# Fitting a helical minibinder to a polar face of MarR

How does a small helical protein hold on to a surface that is already comfortable in water? This site on MarR, a DNA-binding transcriptional repressor from Eubacteriales, spreads across helices, strands and loops, with little nonpolar surface among its glutamates, histidines, serines and threonines. A binder has to repay the cost of stripping water from whichever polar groups it covers.

Target sequence: MQSTYILSRKIQKLSNTITQRRNRDLKKLGLTAEQADALLFFHAHPESAAADLKTHLSVTHQAARAIVERMVNKGLLITRVSSHDARYKVVTLTAQGEELHETMQRNCTDFGDVLLDHISAEERDTLLKLITQTLDNLKNS

Starting minibinder, 75 residues: MLSRPERVRRFLRVARRAIRAGAREIRRLPPRDRSLGMRALFRAIIRLGRRLGVPELTNEEQARLYEAIEREVRR

Structure prediction before any mutation:
Amino acid sequence: MQSTYILSRKIQKLSNTITQRRNRDLKKLGLTAEQADALLFFHAHPESAAADLKTHLSVTHQAARAIVERMVNKGLLITRVSSHDARYKVVTLTAQGEELHETMQRNCTDFGDVLLDHISAEERDTLLKLITQTLDNLKNS
Amino acid sequence: MLSRPERVRRFLRVARRAIRAGAREIRRLPPRDRSLGMRALFRAIIRLGRRLGVPELTNEEQARLYEAIEREVRR
Repeated sequence: MQSTYILSRKIQKLSNTITQRRNRDLKKLGLTAEQADALLFFHAHPESAAADLKTHLSVTHQAARAIVERMVNKGLLITRVSSHDARYKVVTLTAQGEELHETMQRNCTDFGDVLLDHISAEERDTLLKLITQTLDNLKNS
Repeated sequence: MLSRPERVRRFLRVARRAIRAGAREIRRLPPRDRSLGMRALFRAIIRLGRRLGVPELTNEEQARLYEAIEREVRR
């Protein structure tokens, strides 16, 4: 089997394994993948509205609103009136939402430690450069 | 013994000085960084409440806390 084919298959298997572990961790937190993505989005983009989630996740307006409403009902998000425009409602994380985000970040760090165990800092830098190059190759193809 | 609503109200009165001081520091930040500053202040106030044994704030109470912080930052 050619080395390029073996590498491609190993990358695919690695990606699938990462996804399976993420979904497992999210299930323990009571989050769907969409809810986890929404939590990350609103944490990273303060002062955003539910409509901004629509564009970020590439979902319908109704779906974006439903995701936010479910997360409000879970106590992870709140909406408040923007000080810039009384008609504009911004979505922010509750204290529980912030704690869940912190747990998600710790799970990500712990996973990174497992993934890169026995790999030196120089090797990690090289791996990052090589993966980035392969991604760029596909983006430009 | 104070009721839950009374304990929360007392805490928010005590926290007002911390909110004003934190908001003053946030106003020194570039406008694009102020939302992050407000989030940090909100979390600090929540941690203070937990340290003092204040019951967890409801979503509505947390929204009001965010709004109070924002008002002080906009001064």

All structures and binding outcomes here were computed, not measured, and may be mistaken. Each step edited the best design so far, called the parent.

## Step 1: phenylalanine 42 to tryptophan, asparagine 59 to glutamate, glutamate 67 to methionine

Phe42, on binder helix 2, rested on target Ala95. On helix 3, Asn59 lay against target Ile78, while Glu67 grazed target Arg80 and Val81. Together, the edits scored far below the parent and left no reliable binding pose. Extra bulk or the relocated charge could have been responsible, but their effects could not be separated.

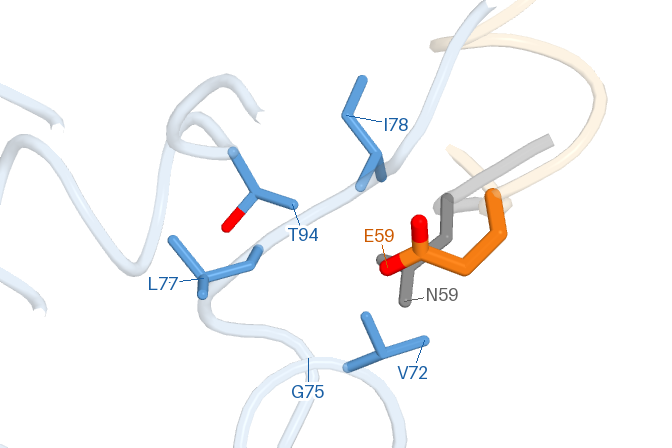
Asparagine 59 to glutamate, overlaid on the parent's pose, with the old side chain gray, the new one orange, and target Val72, Gly75, Leu77, Ile78 and Thr94 blue. Dashes in these pictures mark polar contacts in a single prediction; the text goes by what most predictions agree on, which may be fewer bonds.

## Step 2: arginine 50 to phenylalanine, alanine 63 to methionine, arginine 74 to serine

Arg50 on helix 2 formed a salt bridge with target Glu99. On helix 3, Ala63 just reached target Ile78, and Arg74 hydrogen-bonded to target Ser83 and His84. Predicted binding was greatly reduced, and the binder's placement became uncertain. Lost polar contacts and crowding at position 63 were both plausible causes.

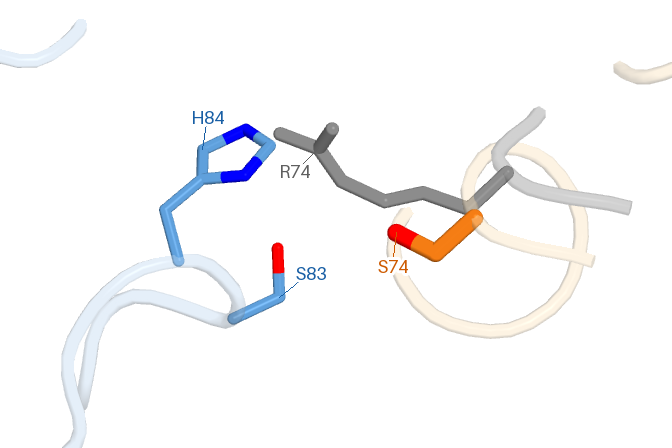
Arginine 74 to serine beside target Ser83 and His84.

## Step 3: alanine 63 to phenylalanine

The methyl group of binder Ala63 brushed Ile78 on a target strand. With phenylalanine there, the design was predicted to bind far worse. No dependable pose emerged, perhaps because a rigid ring could not fit between helix and strand.

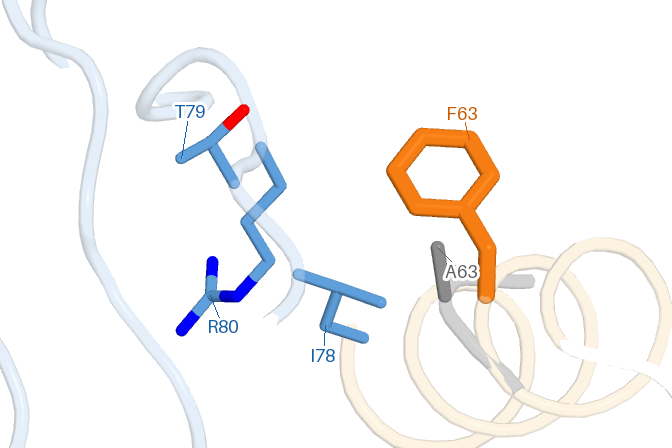
Alanine 63 to phenylalanine near target Ile78, Thr79 and Arg80.

## Step 4: glutamine 62 to lysine

Gln62 on helix 3 leaned on target Thr94 and hydrogen-bonded to the backbone of Ala95. Lysine was computed to be strongly unfavorable, and the complex was no longer well defined. An amide can both donate and accept hydrogen bonds, whereas lysine's charged tip only donates, so it probably matched this backbone poorly.

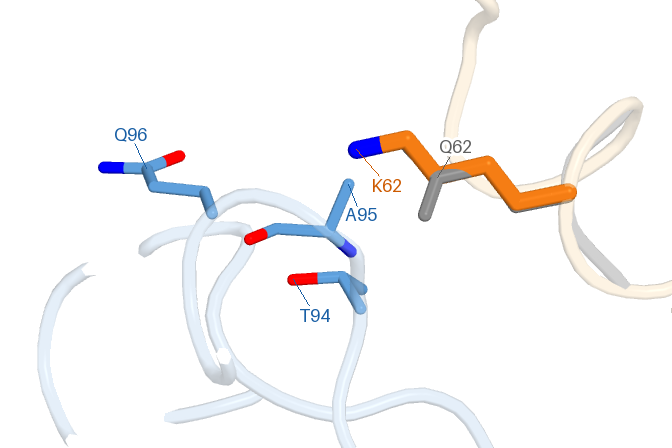
Glutamine 62 to lysine, overlaid on the parent's pose, with target Thr94, Ala95 and Gln96.

## Step 5: arginine 43 to glutamate, arginine 50 to asparagine, glutamate 70 to isoleucine

Binder Arg43, Arg50 and Glu70 formed salt bridges with target Glu102, Glu99 and Arg80, respectively. The variant scored far below the parent and could not be placed reliably. It removed those pairings and brought an acid toward the target's acidic helix, any of which might have hurt.

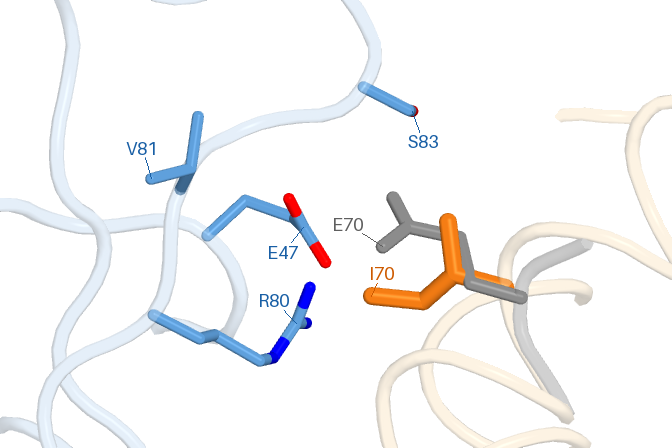
Glutamate 70 to isoleucine, overlaid on the parent's pose, with target Glu47, Arg80, Val81 and Ser83.

## Step 6: glutamate 70 to aspartate

Glu70 on helix 3 paired with target Arg80 and hydrogen-bonded to Ser83, but also sat near the like charge of target Glu47. Shortening it by a methylene greatly improved predicted binding, and this design replaced the starting one as parent.

Asp70 kept both partners, added a hydrogen bond to the Ser83 backbone and no longer approached Glu47. Binder Glu67 also gained a hydrogen bond to the backbone of target Val81. The shorter acid seemingly eased repulsion while fitting the loop more closely.

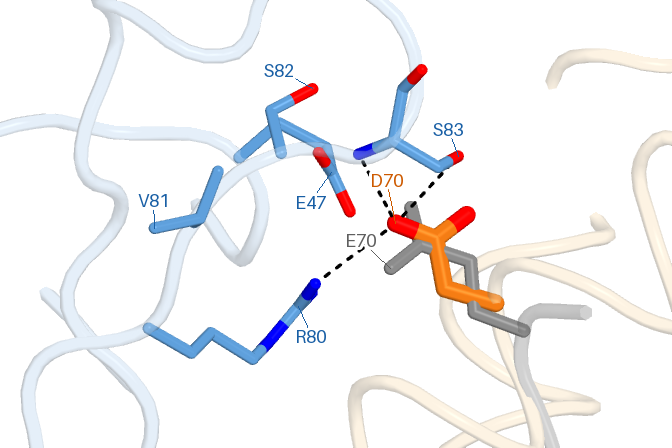
Glutamate 70 to aspartate among target Glu47, Arg80, Val81, Ser82 and Ser83.

## Step 7: phenylalanine 42 to aspartate

In the new parent, Phe42 only skimmed target Leu93, Thr94 and Ala95. Aspartate sharply reduced predicted binding, leaving no trustworthy pose. Despite its light contacts, the ring may have filled a sheltered space where an unpaired charge was costly.

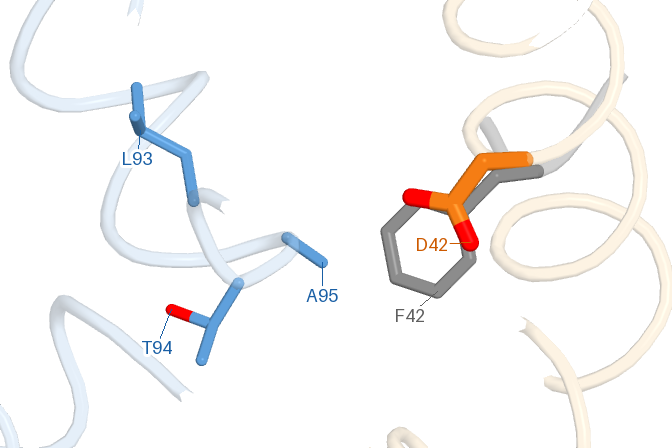
Phenylalanine 42 to aspartate, overlaid on the parent's pose, with target Leu93, Thr94 and Ala95.

## Step 8: aspartate 70 to isoleucine

Binder Asp70 engaged target Arg80 and Ser83. Isoleucine was computed to be highly unfavorable, with no settled placement on the target. It can form neither a salt bridge nor side-chain hydrogen bonds, which likely explained the loss.

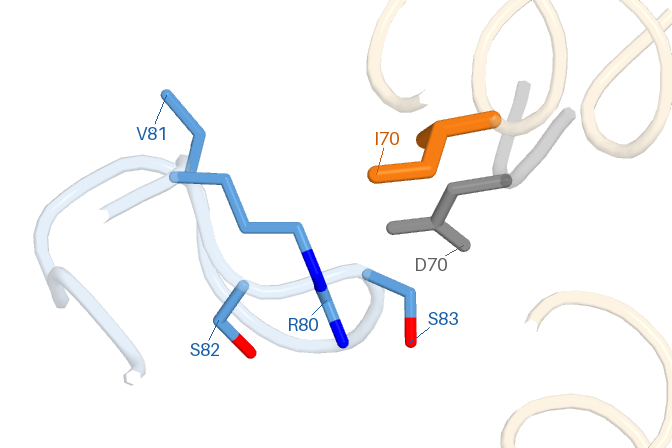
Aspartate 70 to isoleucine beside target Arg80, Val81, Ser82 and Ser83.

## Step 9: arginine 74 to tyrosine

Near the binder's C terminus, Arg74 lay across target Ser83 and His84, hydrogen-bonding to the serine. The tyrosine variant was predicted to bind better and became the parent. Tyr74 gave up Ser83 and rested on His84 alone. A ring against the histidine may have been worth more than an exposed hydrogen bond from a flexible arginine.

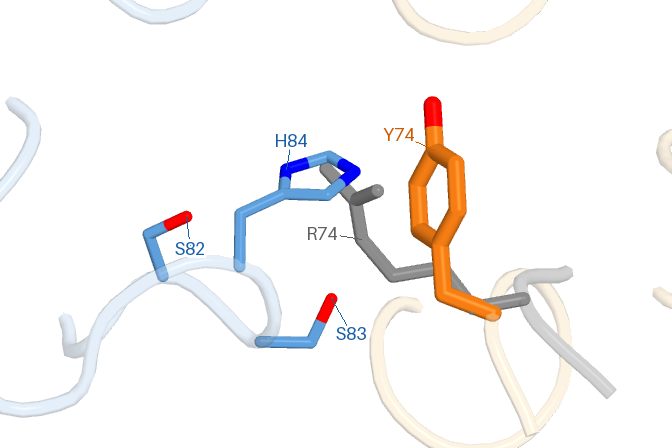
Arginine 74 to tyrosine at target Ser82, Ser83 and His84.

## Step 10: tyrosine 66 to tryptophan

Tyr66, midway along helix 3, sat on target Arg80 and Thr92. Tryptophan scored below the parent and was dropped. It kept those partners and also reached target Ile78, so the contacts did not explain the decline.

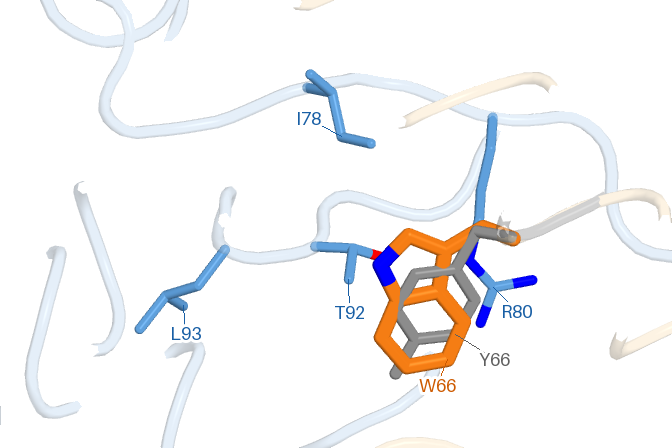
Tyrosine 66 to tryptophan with target Ile78, Arg80, Thr92 and Leu93.

## Step 11: asparagine 59 to alanine

Binder Asn59 touched target Ile78 and, in this parent, hydrogen-bonded to the backbone of target Val72. Predicted binding was essentially unchanged by alanine, and the parent stayed. Ala59 retained only a glancing contact with Ile78, suggesting that the hydrogen bond offered little over bonding to water.

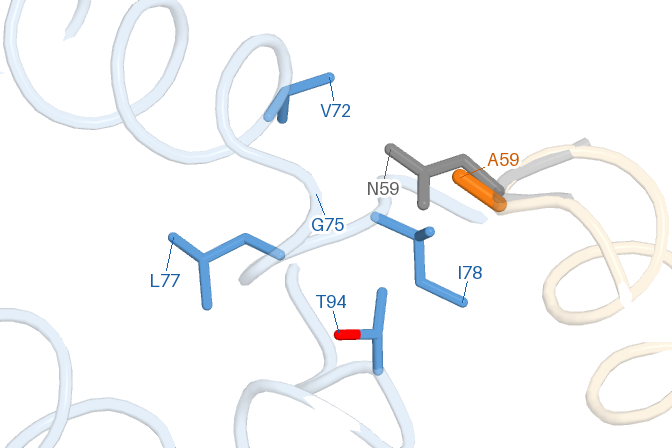
Asparagine 59 to alanine near target Val72, Gly75, Leu77, Ile78 and Thr94.

## Step 12: leucine 36 to tyrosine

Leu36 on helix 2 made marginal contact with target Pro46. The variant was predicted to bind worse and was not kept. Yet Tyr36 settled on Pro46 and hydrogen-bonded to the backbone of target Ala44, while binder Ser35 met target Glu47. These gains left the result unexplained.

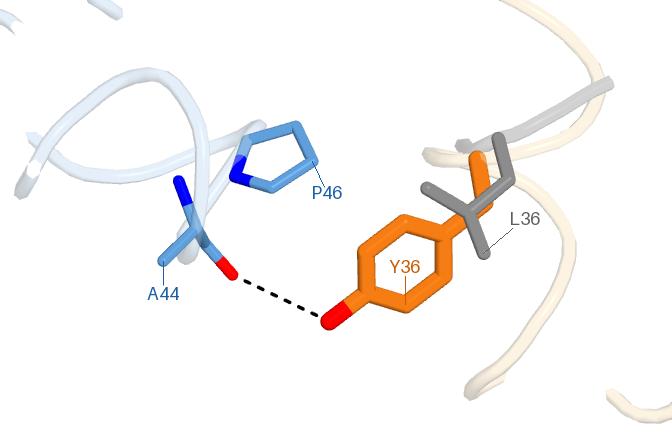
Leucine 36 to tyrosine beside target Ala44 and Pro46.

## Step 13: leucine 36, phenylalanine 42 and alanine 63 to methionine

Binder Leu36 grazed target Pro46, Phe42 skimmed target Leu93 through Ala95, and Ala63 now sat against target Ile78. Methionines at all three positions greatly reduced predicted binding, and no credible pose remained. Losing the ring at 42 or lengthening 63 may have disturbed the fit, though neither edit was tested alone.

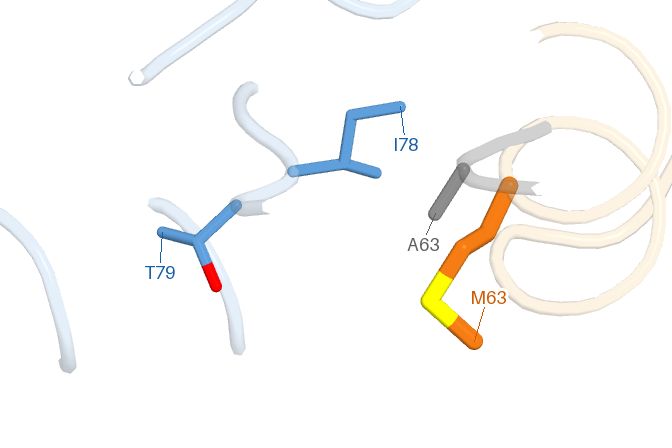
Alanine 63 to methionine with target Ile78 and Thr79.

## Step 14: methionine 38 to leucine, arginine 39 to glutamate, aspartate 70 to glycine

On helix 2, Met38 lightly touched target Glu47 and Arg80, while Arg39 hydrogen-bonded to the backbone of target His43 and paired with Glu98. Binder Asp70 held target Arg80 and Ser83. The combination scored far below the parent, with no clear binding arrangement. Reversing the charge facing Glu98 and deleting the acid at 70 were both likely liabilities.

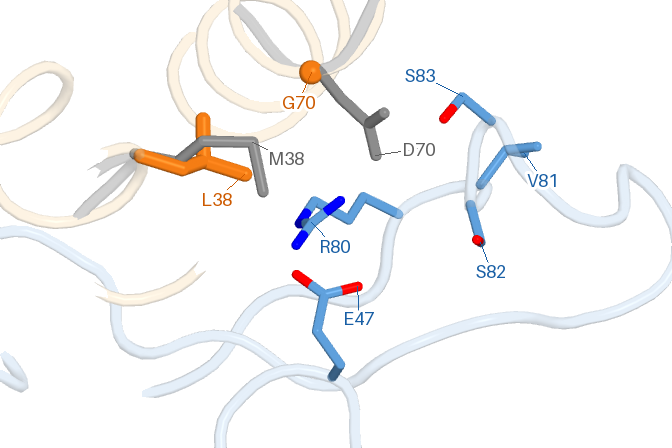
Aspartate 70 to glycine and methionine 38 to leucine, overlaid on the parent's pose, with target Glu47, Arg80, Val81, Ser82 and Ser83.

## Step 15: arginine 43 to leucine, isoleucine 46 to valine, asparagine 59 to alanine

Binder Arg43 formed salt bridges with target Glu98 and Glu102. A turn along helix 2, Ile46 covered target Ala95, while binder Asn59 contacted target Val72 and Ile78. Predicted binding improved, and all three edits were carried forward.

Leu43 lay against Ala95 and Glu98, Val46 stayed on Ala95, and Ala59 just brushed Ile78. Binder Phe42 closed onto Ala95, binder Arg47 took over the bridge to Glu102, and binder Glu56 hydrogen-bonded to target Gln96. Better nonpolar packing around Ala95, with charge pairing preserved beside it, was a plausible reason. Ala59 had been neutral alone, which pointed toward the helix 2 edits without singling out either.

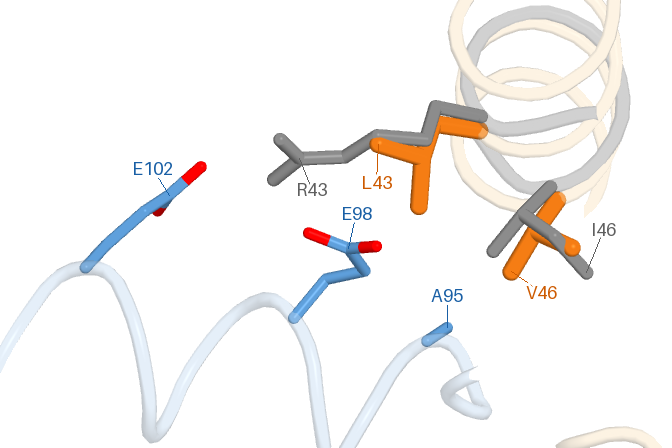
Arginine 43 to leucine and isoleucine 46 to valine, facing target Ala95, Glu98 and Glu102.

## Step 16: methionine 38 to tyrosine

Binder Met38 lay just within reach of target Glu47 and Arg80. Tyrosine was computed to be very unfavorable and was discarded. It touched the same residues just as lightly, but binder Glu67 lost its bond to the target Val81 backbone. That bond also vanished in a comparison of a different kind only if helix 3 or its side chain shifted, so the ring may have disturbed its surroundings, but the contacts hardly explained so large a fall.

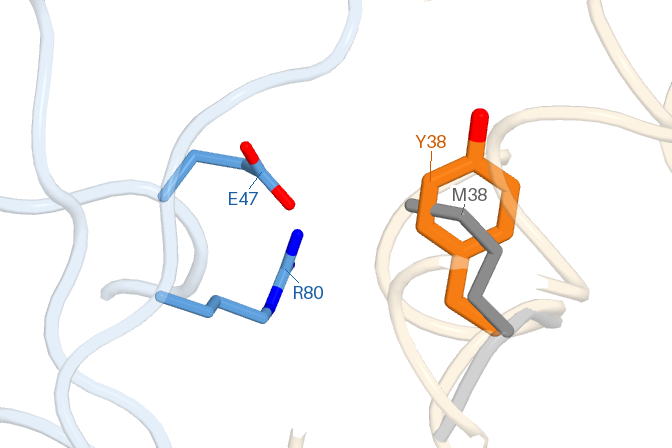
Methionine 38 to tyrosine near target Glu47 and Arg80.

## Step 17: alanine 63 to leucine

Binder Ala63 rested on target Ile78. Leucine scored about level with the parent, which was retained. Leu63 reached target Arg80 as well as Ile78, but binder Glu67 lost its contacts with Arg80 and Val81. Binder Ser35 met target Glu47, and binder Glu56 approached the like charge of target Glu99. Gains and losses perhaps cancelled. Leucine's shape may have fitted where phenylalanine's had not, although the parents differed.

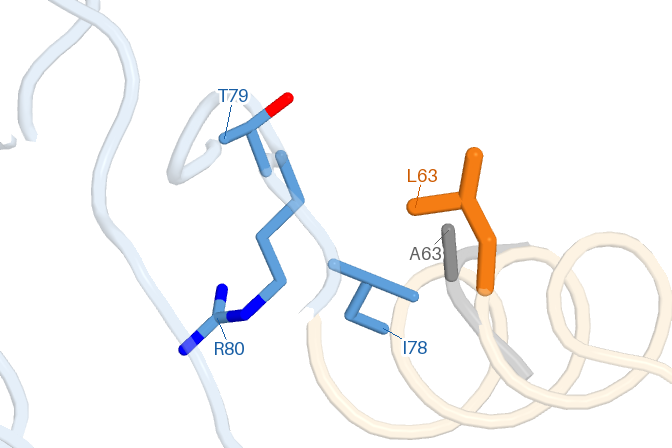
Alanine 63 to leucine beside target Ile78, Thr79 and Arg80.

## Step 18: leucine 36 to tyrosine, valine 54 to alanine, alanine 63 to leucine

Neither binder Leu36 nor the loop residue Val54 consistently touched the target in this parent, while Ala63 lay on target Ile78. Predicted binding was about unchanged, and the edits were not adopted.

Tyr36 again engaged target Ala44 and Pro46, Leu63 reached Ile78 and Arg80, and binder Ser35 met target Glu47, while Ala54 stayed clear. However, binder Arg39 lost its packing against target His43 and its salt bridge to Glu98, and binder Leu43 left target Ala95. New contacts seemed to come at the expense of existing ones.

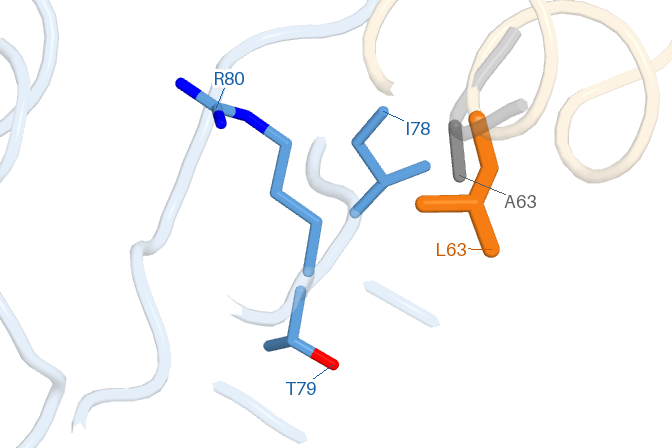
Alanine 63 to leucine in the combined variant, with target Ile78, Thr79 and Arg80.

## The final design and what the predictions favored

The best design came from step 15 and was predicted to bind far better than the start. It carried Leu43, Val46, Ala59, Asp70 and Tyr74.

Final sequence: MLSRPERVRRFLRVARRAIRAGAREIRRLPPRDRSLGMRALFLAIVRLGRRLGVPELTAEEQARLYEAIDREVYR

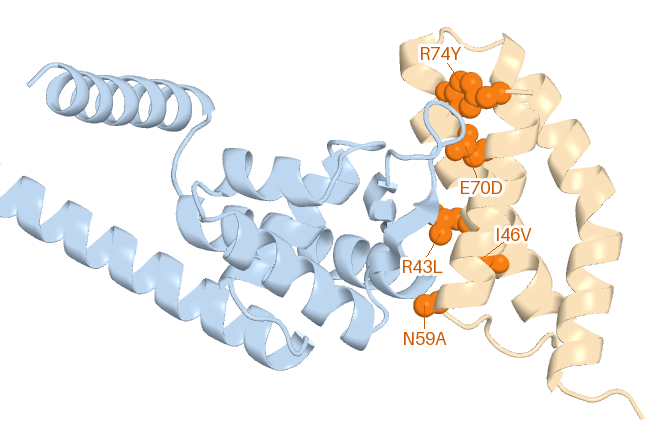
The final complex, with the target pale blue, the binder pale orange and side chains that differ from the start as orange spheres.

On binder helix 2, the predictions favored nonpolar Phe42, Leu43 and Val46 around target Ala95, bordered by Arg39, Arg47 and Arg50 pairing with target Glu98, Glu102 and Glu99. On helix 3, they favored an amide at 62 for the target Ala95 backbone, tyrosine at 66 over target Arg80 and Thr92, and tyrosine at 74 against target His84, with binder Glu67 reaching the target Val81 backbone. The clearest preference was for a short acid at 70, engaging target Arg80 and Ser83 while staying away from Glu47.

Binder position 59 tolerated alanine, and 63 accepted alanine or leucine. The predictions argued against aromatic rings at 38 and 63, aspartate at 42, lysine at 62 and isoleucine at 70. Less strongly, they disfavored tryptophan at 66 and a lone tyrosine edit at 36, even though both touched more of the target.